# Nanobody variants against the probable E3 ubiquitin-protein ligase ARI8

The target was the probable E3 ubiquitin-protein ligase ARI8 from Atherinomorphae.

Target sequence: MCSRCSYDADSATGGTETMVIQVIVNTFEGQKITVDLCQDEKQLQLMTVLQLKQKIALKLPGRAERMAADMQLIFADKRLDQDSKLLCEFGILHRSLIQMVMSLDGGRGV

Starting nanobody, numbered sequentially along the chain: QVQLVESGGALVQPGGSLRLSCAASGFISSIAVVRWYRQAPGKEREWVAGILRSEDDTSYEDSVKGRFTISRDDARNTVYLQMNSLKPEDTAVYYCAALALKGGRFFGARDYWGQGTQVTVSS

Predicted structure:
């Protein structure tokens, strides 16, 4: 359970110069892209799968969606299918490696 | 479906500025991100900048950081690319693309592309 919340200390210091927390995404085309998520560990503990997907979408190569349809994100053999779950529930940390794979179009139905 | 209309491309001198516009219409509620791309003659199309539905989340290709600013006007469903300090190597057709995310996946969310707007930077 992601229980690290630091909700009372942040307003006192204005600390926005901490290191950027990143993940690395292997695209289905074999590129590695670095994706900035947030500015500190406490922000990471509150980040959802949906927010991760949005951050990745900012930097996707321009041809990724042209390859038809349905791409999945995988971390440590787990699909990141549930948008509302927190990243920490999957163990995603600074510089975690996320795989982007394509669903097969021939298996359509889902 | 989403329709995108780009405008603002022009011939400018090195060091000049332009603002490109990408107006979106249709089923825009599912749009998660709008991105700008460019394609110079003989080159592959390359990503330039992106902006999320939230106007505070932007990202830029390294060669344009500090010179280009992407922004969004939700009331007009329009995304802008402010280009300053233009260089001859910025000459390209500029395209905007919209990506929608559905059901926690990228499926069904195709990049919707405009026709492009020509930017030419020459002395």
């Amino acid at each position: 359970m992601c229980s690290r919340c630091s909700y009372d200390a942040d307003s006192a210091t204005g600390g926005t110069e901490t290191m950027v927390i990143q993940v690395i995404v292997n695209t289905f085309e074999g590129q590695k892209i670095t994706v900035d998520l947030c500015q500190d560990e406490k922000q990471l503990q509150l980040m959802t799968v949906l927010q991760l997907k949005q951050k990745i979408a900012l930097k996707l190569p321009g041809r990724a969606e042209r390859m038809a349809a349905d791409m999945q994100l995988i971390f440590a053999d787990k699909r990141l299918d549930q948008d509302s779950k927190l990243l920490c529930e999957f163990g995603i940390l600074h510089r975690s490696l996320i795989q982007m794979v394509m669903s097969l179009d021939g298996g359509r139905g889902v | 479906q989403v329709q995108l209309v780009e405008s603002g491309g022009a011939l400018v001198q090195p060091g000049g500025s332009l603002r490109l516009s990408c107006a979106a219409s249709g089923f825009i509620s599912s749009i998660a991100v709008v991105r700008w791309y460019r394609q110079a003659p003989g080159k592959e199309r390359e990503w330039v900048a992106g902006i999320l539905r939230s106007e505070d989340d932007t990202s830029y290709e390294d060669s344009v950081k500090g010179r280009f600013t992407i922004s969004r006007d939700d009331a007009r469903n329009t995304v802008y690319l402010q280009m300053n300090s233009l260089k001859p190597e910025d000459t390209a057709v500029y395209y905007c693309a919209a990506l929608a995310l559905k059901g926690g996946r990228f499926f069904g969310a195709r990049d919707y592309w405009g026709q492009g707007t020509q930017v030419t930077v020459s002395s």

All structures and binding effects below were computed, and none was measured in an experiment.

## Trial 1: D57V + F107Y

When introduced into the starting binder, D57V + F107Y had essentially no effect on predicted binding. The mutations removed a negative charge from CDR2 and added a hydroxyl to an aromatic ring in CDR3. Neither design could be placed reliably on the target, so there were no contacts to compare. The start remained the running best.

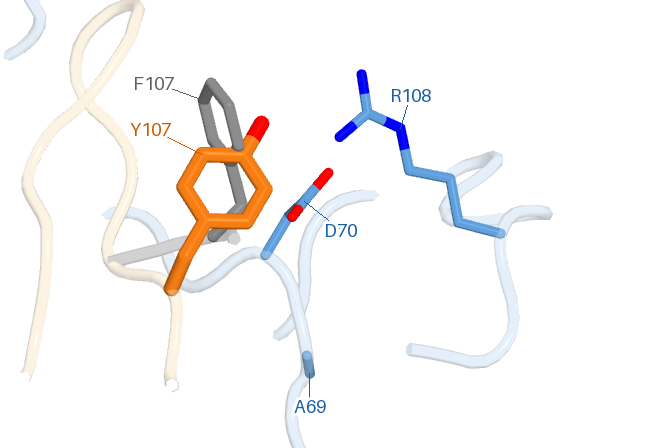
F107Y near target A69, D70 and R108, with the old side chain in gray, the new one in orange and target residues in blue. The close-ups each come from a single predicted structure, whose polar contacts are dashed; a bond that most other predictions lack is treated as absent in the text.

## Trial 2: R105S

Introducing R105S raised predicted binding greatly. The binder now took up a defined position, in which S105 in CDR3 formed a hydrogen bond to target D83. A serine hydroxyl can bond to a carboxylate while keeping its own backbone close by. Arginine would complement the charge of aspartate, but its length probably kept the loop from settling there. R105S was carried forward.

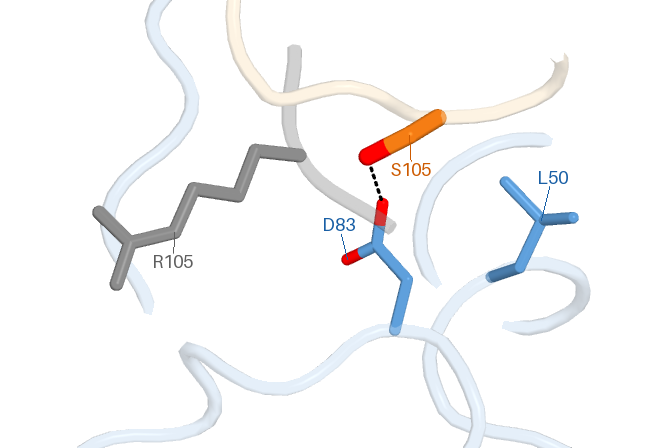
R105S with target L50 and D83, the old binder superimposed on the new pose.

## Trial 3: F107R

The computed verdict on the F107R variant was an improved binder. Neither the phenylalanine nor the arginine at this CDR3 position made a consistent contact with the target, so the contacts did not explain the gain. A charged side chain may simply have suited a site outside the interface better than a hydrophobic ring. F107R joined R105S in the running best.

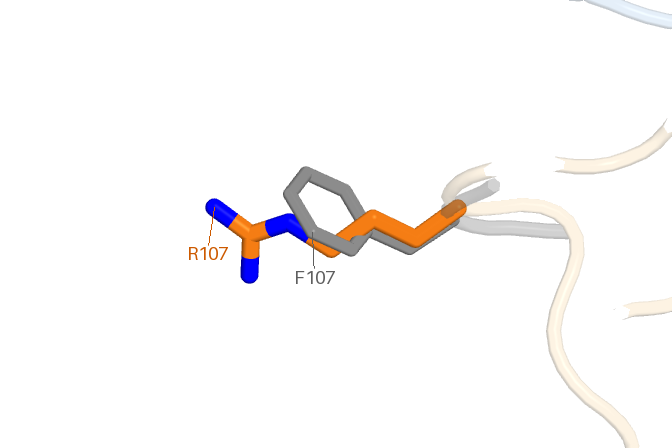
F107R, with no target residue near enough to be drawn.

## Trial 4: R35F

Predicted binding with R35F worsened. In CDR1, R35 had lain against target L58 and donated a hydrogen bond to the backbone of target A57. Phenylalanine kept the L58 contact but had no donor for that bond, a likely reason for the decline.

Nearby contacts also rearranged. Binder Y37 moved its hydrogen bond from the backbone of target L60 to that of G62, and binder W47 lost its bond to the backbone of target L58. R35 was retained.

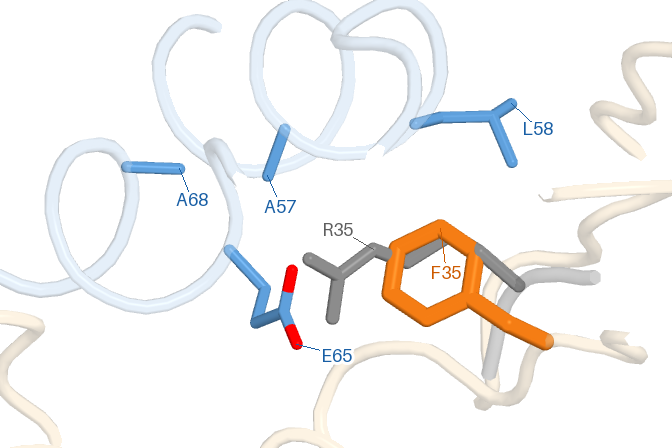
R35F with target A57, L58, E65 and A68.

## Trial 5: G50A

In the G50A variant, modelled recognition of the target was far poorer. G50 in CDR2 had only grazed target L58, yet with alanine there the binder had no reliable placement. Binder R35, L52 and S59 all leaned on that same leucine, so the absence of a side chain at position 50 probably left the room it needed. Glycine stayed.

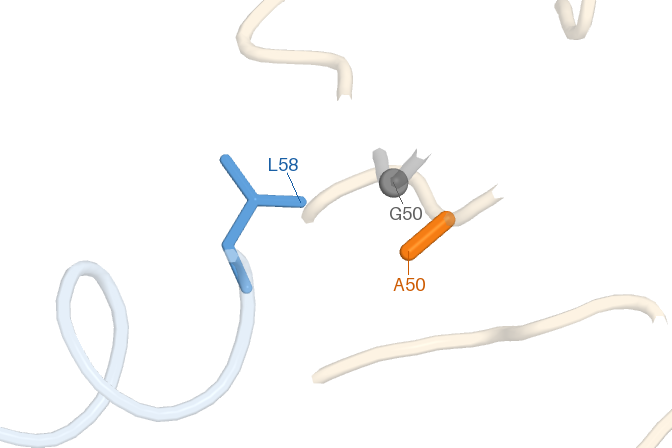
G50A beside target L58.

## Trial 6: E55P + R110G

E55P + R110G, applied to the running best, yielded a much looser predicted binder. E55 in CDR2 had brushed target Q51 and K55, and R110 in CDR3 had brushed target A69. Neither replacement kept a consistent contact. Binder Y37 also lost its bond to the backbone of target L60, and binder W47 came away from target K59.

Proline restricts a backbone while glycine loosens it, so either could have disturbed its loop. Their effects could not be separated, and both were dropped.

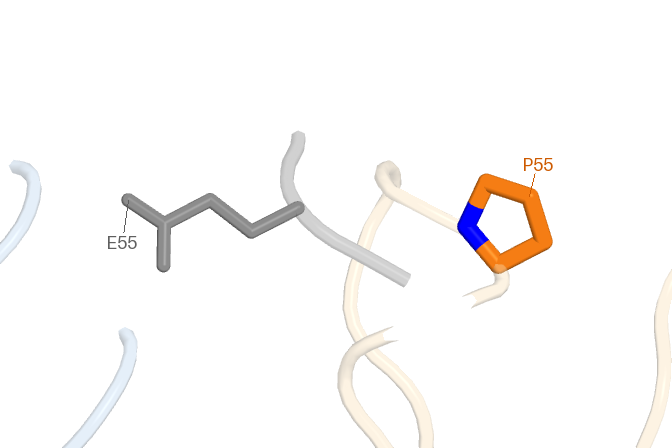
E55P, with the old binder superimposed on the new pose and no target residue close enough to show.

## Trial 7: G50Y + F106R

When introduced together, G50Y + F106R severely impaired predicted binding. F106 in CDR3 had nestled among target L50, K53, Q54 and M71, with its backbone hydrogen-bonded to target D83. R106 kept none of this. The binder adopted a different pose, in which Y50 met target V101 and bonded to the backbone of target M102.

Crowding at position 50 and the loss of the ring at 106 were both plausible causes. The running best was unchanged.

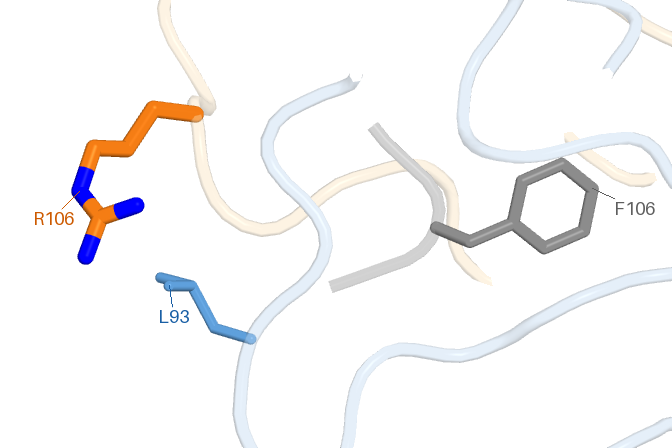
F106R with target L93, the old binder overlaid on the new pose.

## Trial 8: S59T + S105R

Introducing S59T + S105R lowered predicted binding sharply. In CDR2, T59 rested on target L58 as the serine had. Arginine at binder position 105, however, lost the hydrogen bond to target D83 and made only glancing contact with it. Binder L99 left target A68, while binder F106 traded target Q54 for A57.

Trial 2 pointed to S105R as the likelier cause, although T59 was not tested alone. Neither mutation was kept.

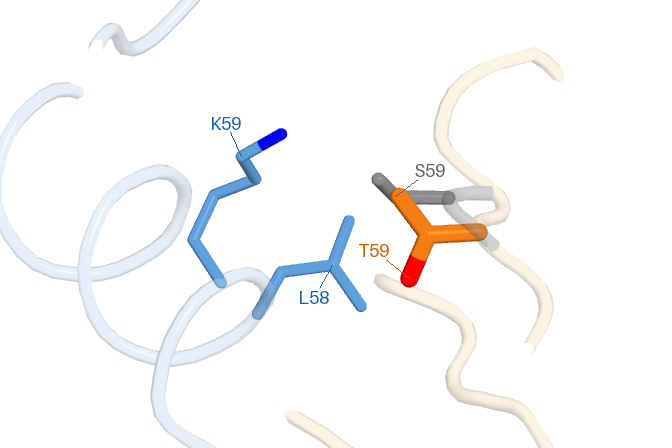
S59T with target L58 and K59.

## Trial 9: L52V + R53L

For the L52V + R53L variant, the computed verdict was an improved binder. V52 in CDR2 lay against target Q54 and L58 just as the leucine had, and binder position 53 had no lasting target contact before or after. Binder E55 gained a hydrogen bond to target Q51 and binder Y37 reached target E65, while binder F106 lost touch with target M71.

The shorter valine may have let CDR2 sit closer to the target helix while preserving a nonpolar contact, but the gain could not be assigned to either mutation. Both entered the running best.

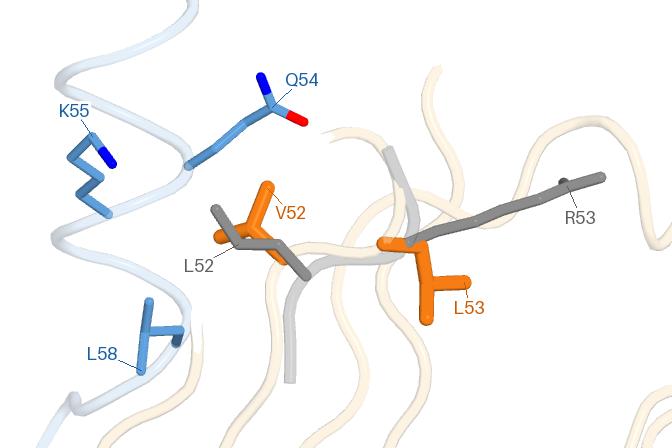
L52V + R53L with target Q54, K55 and L58.

## Trial 10: F106P + R110H

Modelled binding with F106P + R110H worsened greatly, and no dependable pose remained. Binder F106 had contacted target L50, K53 and Q54 and bonded through its backbone to target D83, whereas binder R110 had only skimmed target A69. Proline lacks both the aromatic ring and a backbone NH to offer a carboxylate. That made F106P the more likely cause, though a contribution from R110H could not be excluded. The pair was discarded.

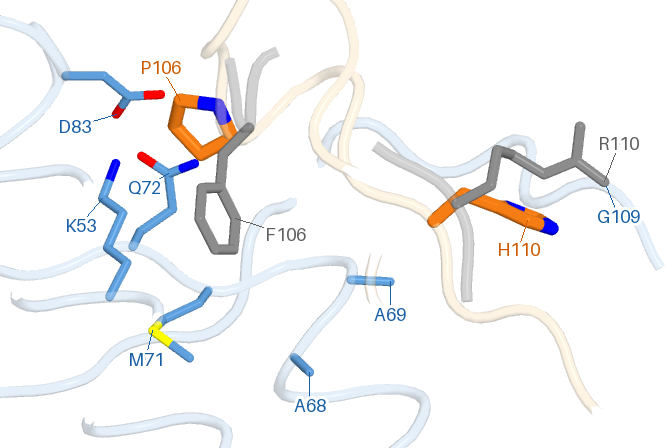
F106P + R110H with target K53, A68, A69, M71, Q72, D83 and G109.

## Trial 11: L101Q

In the L101Q variant, predicted recognition of the target was much poorer. L101 in CDR3 had made only light contact with target L50 and Q54, and the glutamine formed a hydrogen bond to Q54. These contacts alone did not account for the loss. Leucine may have supported the loop or sheltered a nonpolar patch, whereas an amide must give up bonds to water to make one at an interface. L101 was retained.

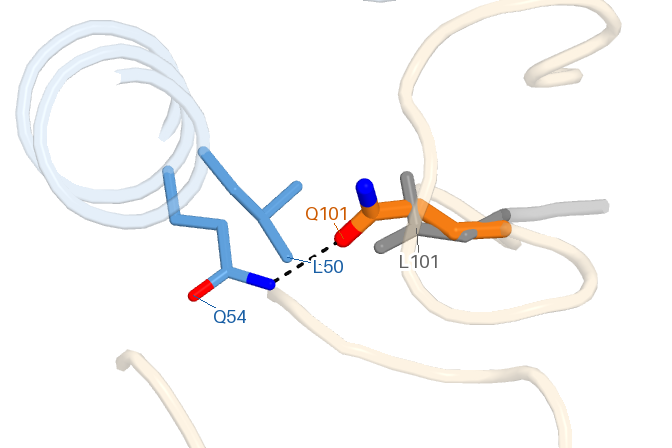
L101Q with target L50 and Q54.

## Trial 12: F106Y + D111H

F106Y + D111H, applied to the running best, yielded a far looser predicted binder with no trustworthy placement. The ring of binder F106 had fitted against target L50, K53 and Q54, where an added hydroxyl may have lacked room or a partner. D111 in CDR3 had sat at the fringe of target E65, A68 and A69, and histidine changed both its size and its charge. Either mutation could have been responsible, and neither was carried forward.

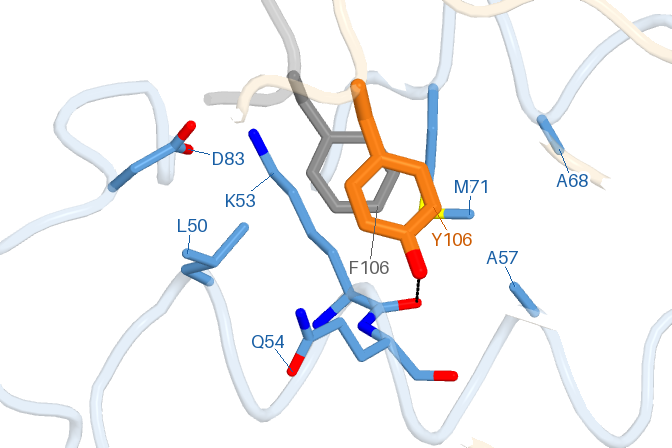
F106Y with target L50, K53, Q54, A57, A68, M71 and D83.

## Trial 13: V52K

When introduced into the running best, V52K strongly impaired predicted binding. Lysine kept the contact with target Q54 but lost the one with L58, and it brought a positive charge close to target K55. Repulsion and the missing nonpolar contact probably both counted.

The disturbance spread: the salt bridge from binder E44 to target R63 disappeared, as did the two contacts gained in trial 9. V52 stayed.

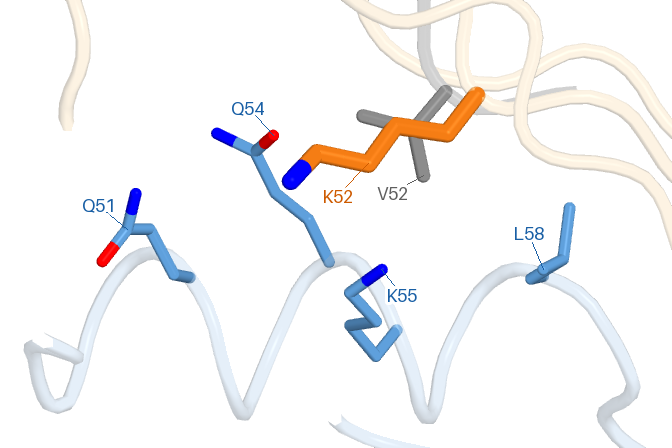
V52K with target Q51, Q54, K55 and L58.

## Trial 14: L99Y

Introducing L99Y lowered computed binding greatly. L99 in CDR3 had rested on target A68 and A69, and with tyrosine the binder no longer found a well-defined position. Adjacent alanines present a shallow nonpolar surface that suits an aliphatic side chain. The longer, rigid tyrosine probably could not fit without pushing the partners apart. Leucine was kept.

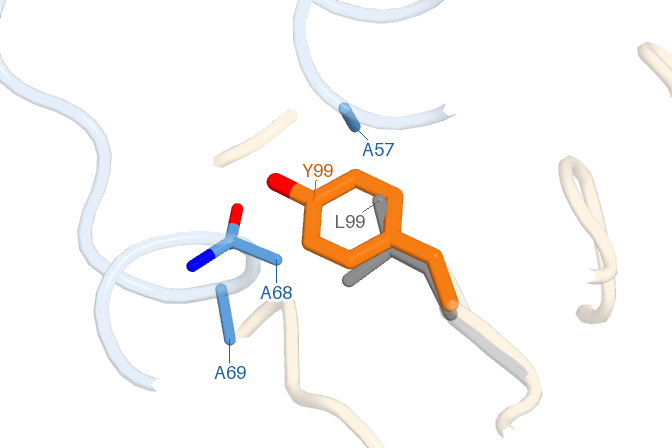
L99Y with target A57, A68 and A69, the variant superimposed on the earlier design's pose.

## Trial 15: V33I

The computed verdict on the V33I variant was an impaired binder. Both residues at this CDR1 position contacted target Q54 and L58, and binder F106 even gained a contact with target A57. The contacts therefore gave no clear explanation, although the extra carbon may have strained an already snug fit. The running best kept V33.

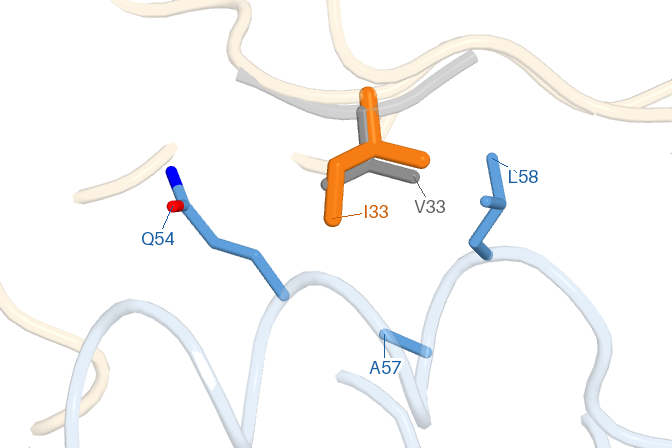
V33I with target Q54, A57 and L58.

## Trial 16: R35Y + S105R

Predicted binding with R35Y + S105R worsened sharply, and the pose shifted. Binder Y35 still bonded to the backbone of target A57 but leaned on target M67 instead of L58. Binder R105 gave up target D83 for salt bridges with target D70 and D105.

Although other contacts appeared, binder V33 lost target Q54 and L58, and binder Y37 lost its bond to the backbone of target L60. The new charge pairs apparently did not compensate. The result agreed with the earlier cost of arginine at 105, while the share due to R35Y remained unknown. Both were dropped.

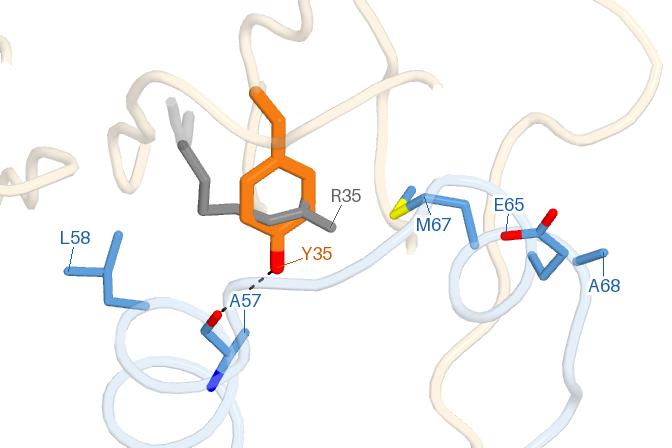
R35Y with target A57, L58, E65, M67 and A68.

## Trial 17: A32Q + V52N

In the A32Q + V52N variant, modelled recognition of the target was far poorer. Position 32 in CDR1 only grazed target Q54 with either residue. At binder position 52, the close fit of valine against target Q54 and L58 faded to marginal contact with asparagine.

Binder D111 gained hydrogen bonds to the backbone of target A68 and A69, without rescuing the variant. As with V52K, a polar side chain seemed a poor partner for target L58, though A32Q might also have contributed. Neither was kept.

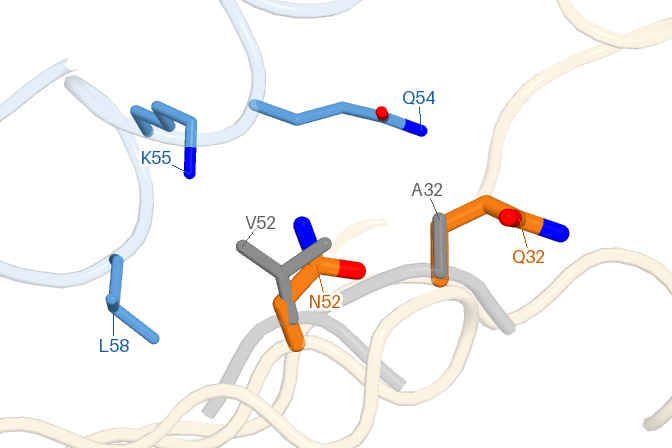
A32Q + V52N with target Q54, K55 and L58.

## The overall best design

The highest-ranked variant came from trial 9 and carried L52V + R53L + R105S + F107R. Its predicted binding was far better than that of the start, and its interface was modelled with confidence.

Final sequence: QVQLVESGGALVQPGGSLRLSCAASGFISSIAVVRWYRQAPGKEREWVAGIVLSEDDTSYEDSVKGRFTISRDDARNTVYLQMNSLKPEDTAVYYCAALALKGGSFRGARDYWGQGTQVTVSS

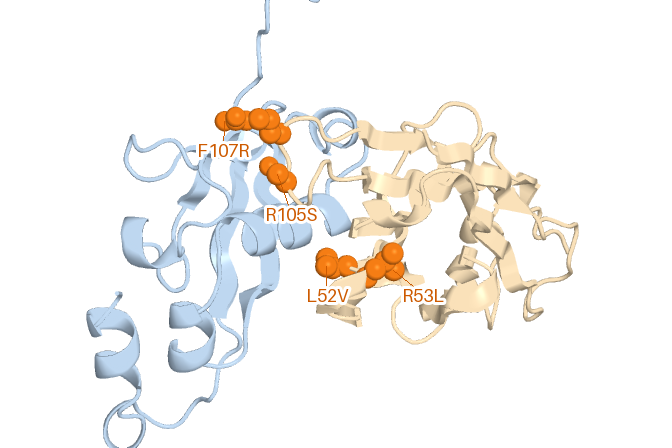
The whole final complex, with the target in pale blue, the binder in pale orange and the side chains that differ from the start as orange spheres.

## What this target wants from a binder

In CDR3, the predictions favored a small hydrogen-bonding serine at 105 and phenylalanine at 106. Both bonded to target D83, the latter through its backbone, while the ring lay against target L50, K53 and Q54. Leucine was preferred at binder position 99, over target A68 and A69, and also at binder position 101.

Around target L58, the predictions favored compact nonpolar valines at binder positions 33 and 52, glycine at 50, and an arginine at 35 that also reached the backbone of target A57. The binder framework added hydrogen bonds from Y37 and W47 to the target backbone. Acidic binder residues met the target's positive charges, E44 pairing with target R63, and E55 and D57 with target K55, though none of these was mutated alone.

The predictions disfavored arginine at binder position 105, added bulk at 33, 50 or 99, and the polar replacements tried at 52 and 101, including a lysine beside target K55. Every variant that replaced binder F106 also ranked far lower, although each carried a second mutation. New hydrogen bonds or salt bridges did not improve predicted binding in variants that gave up the close nonpolar fit.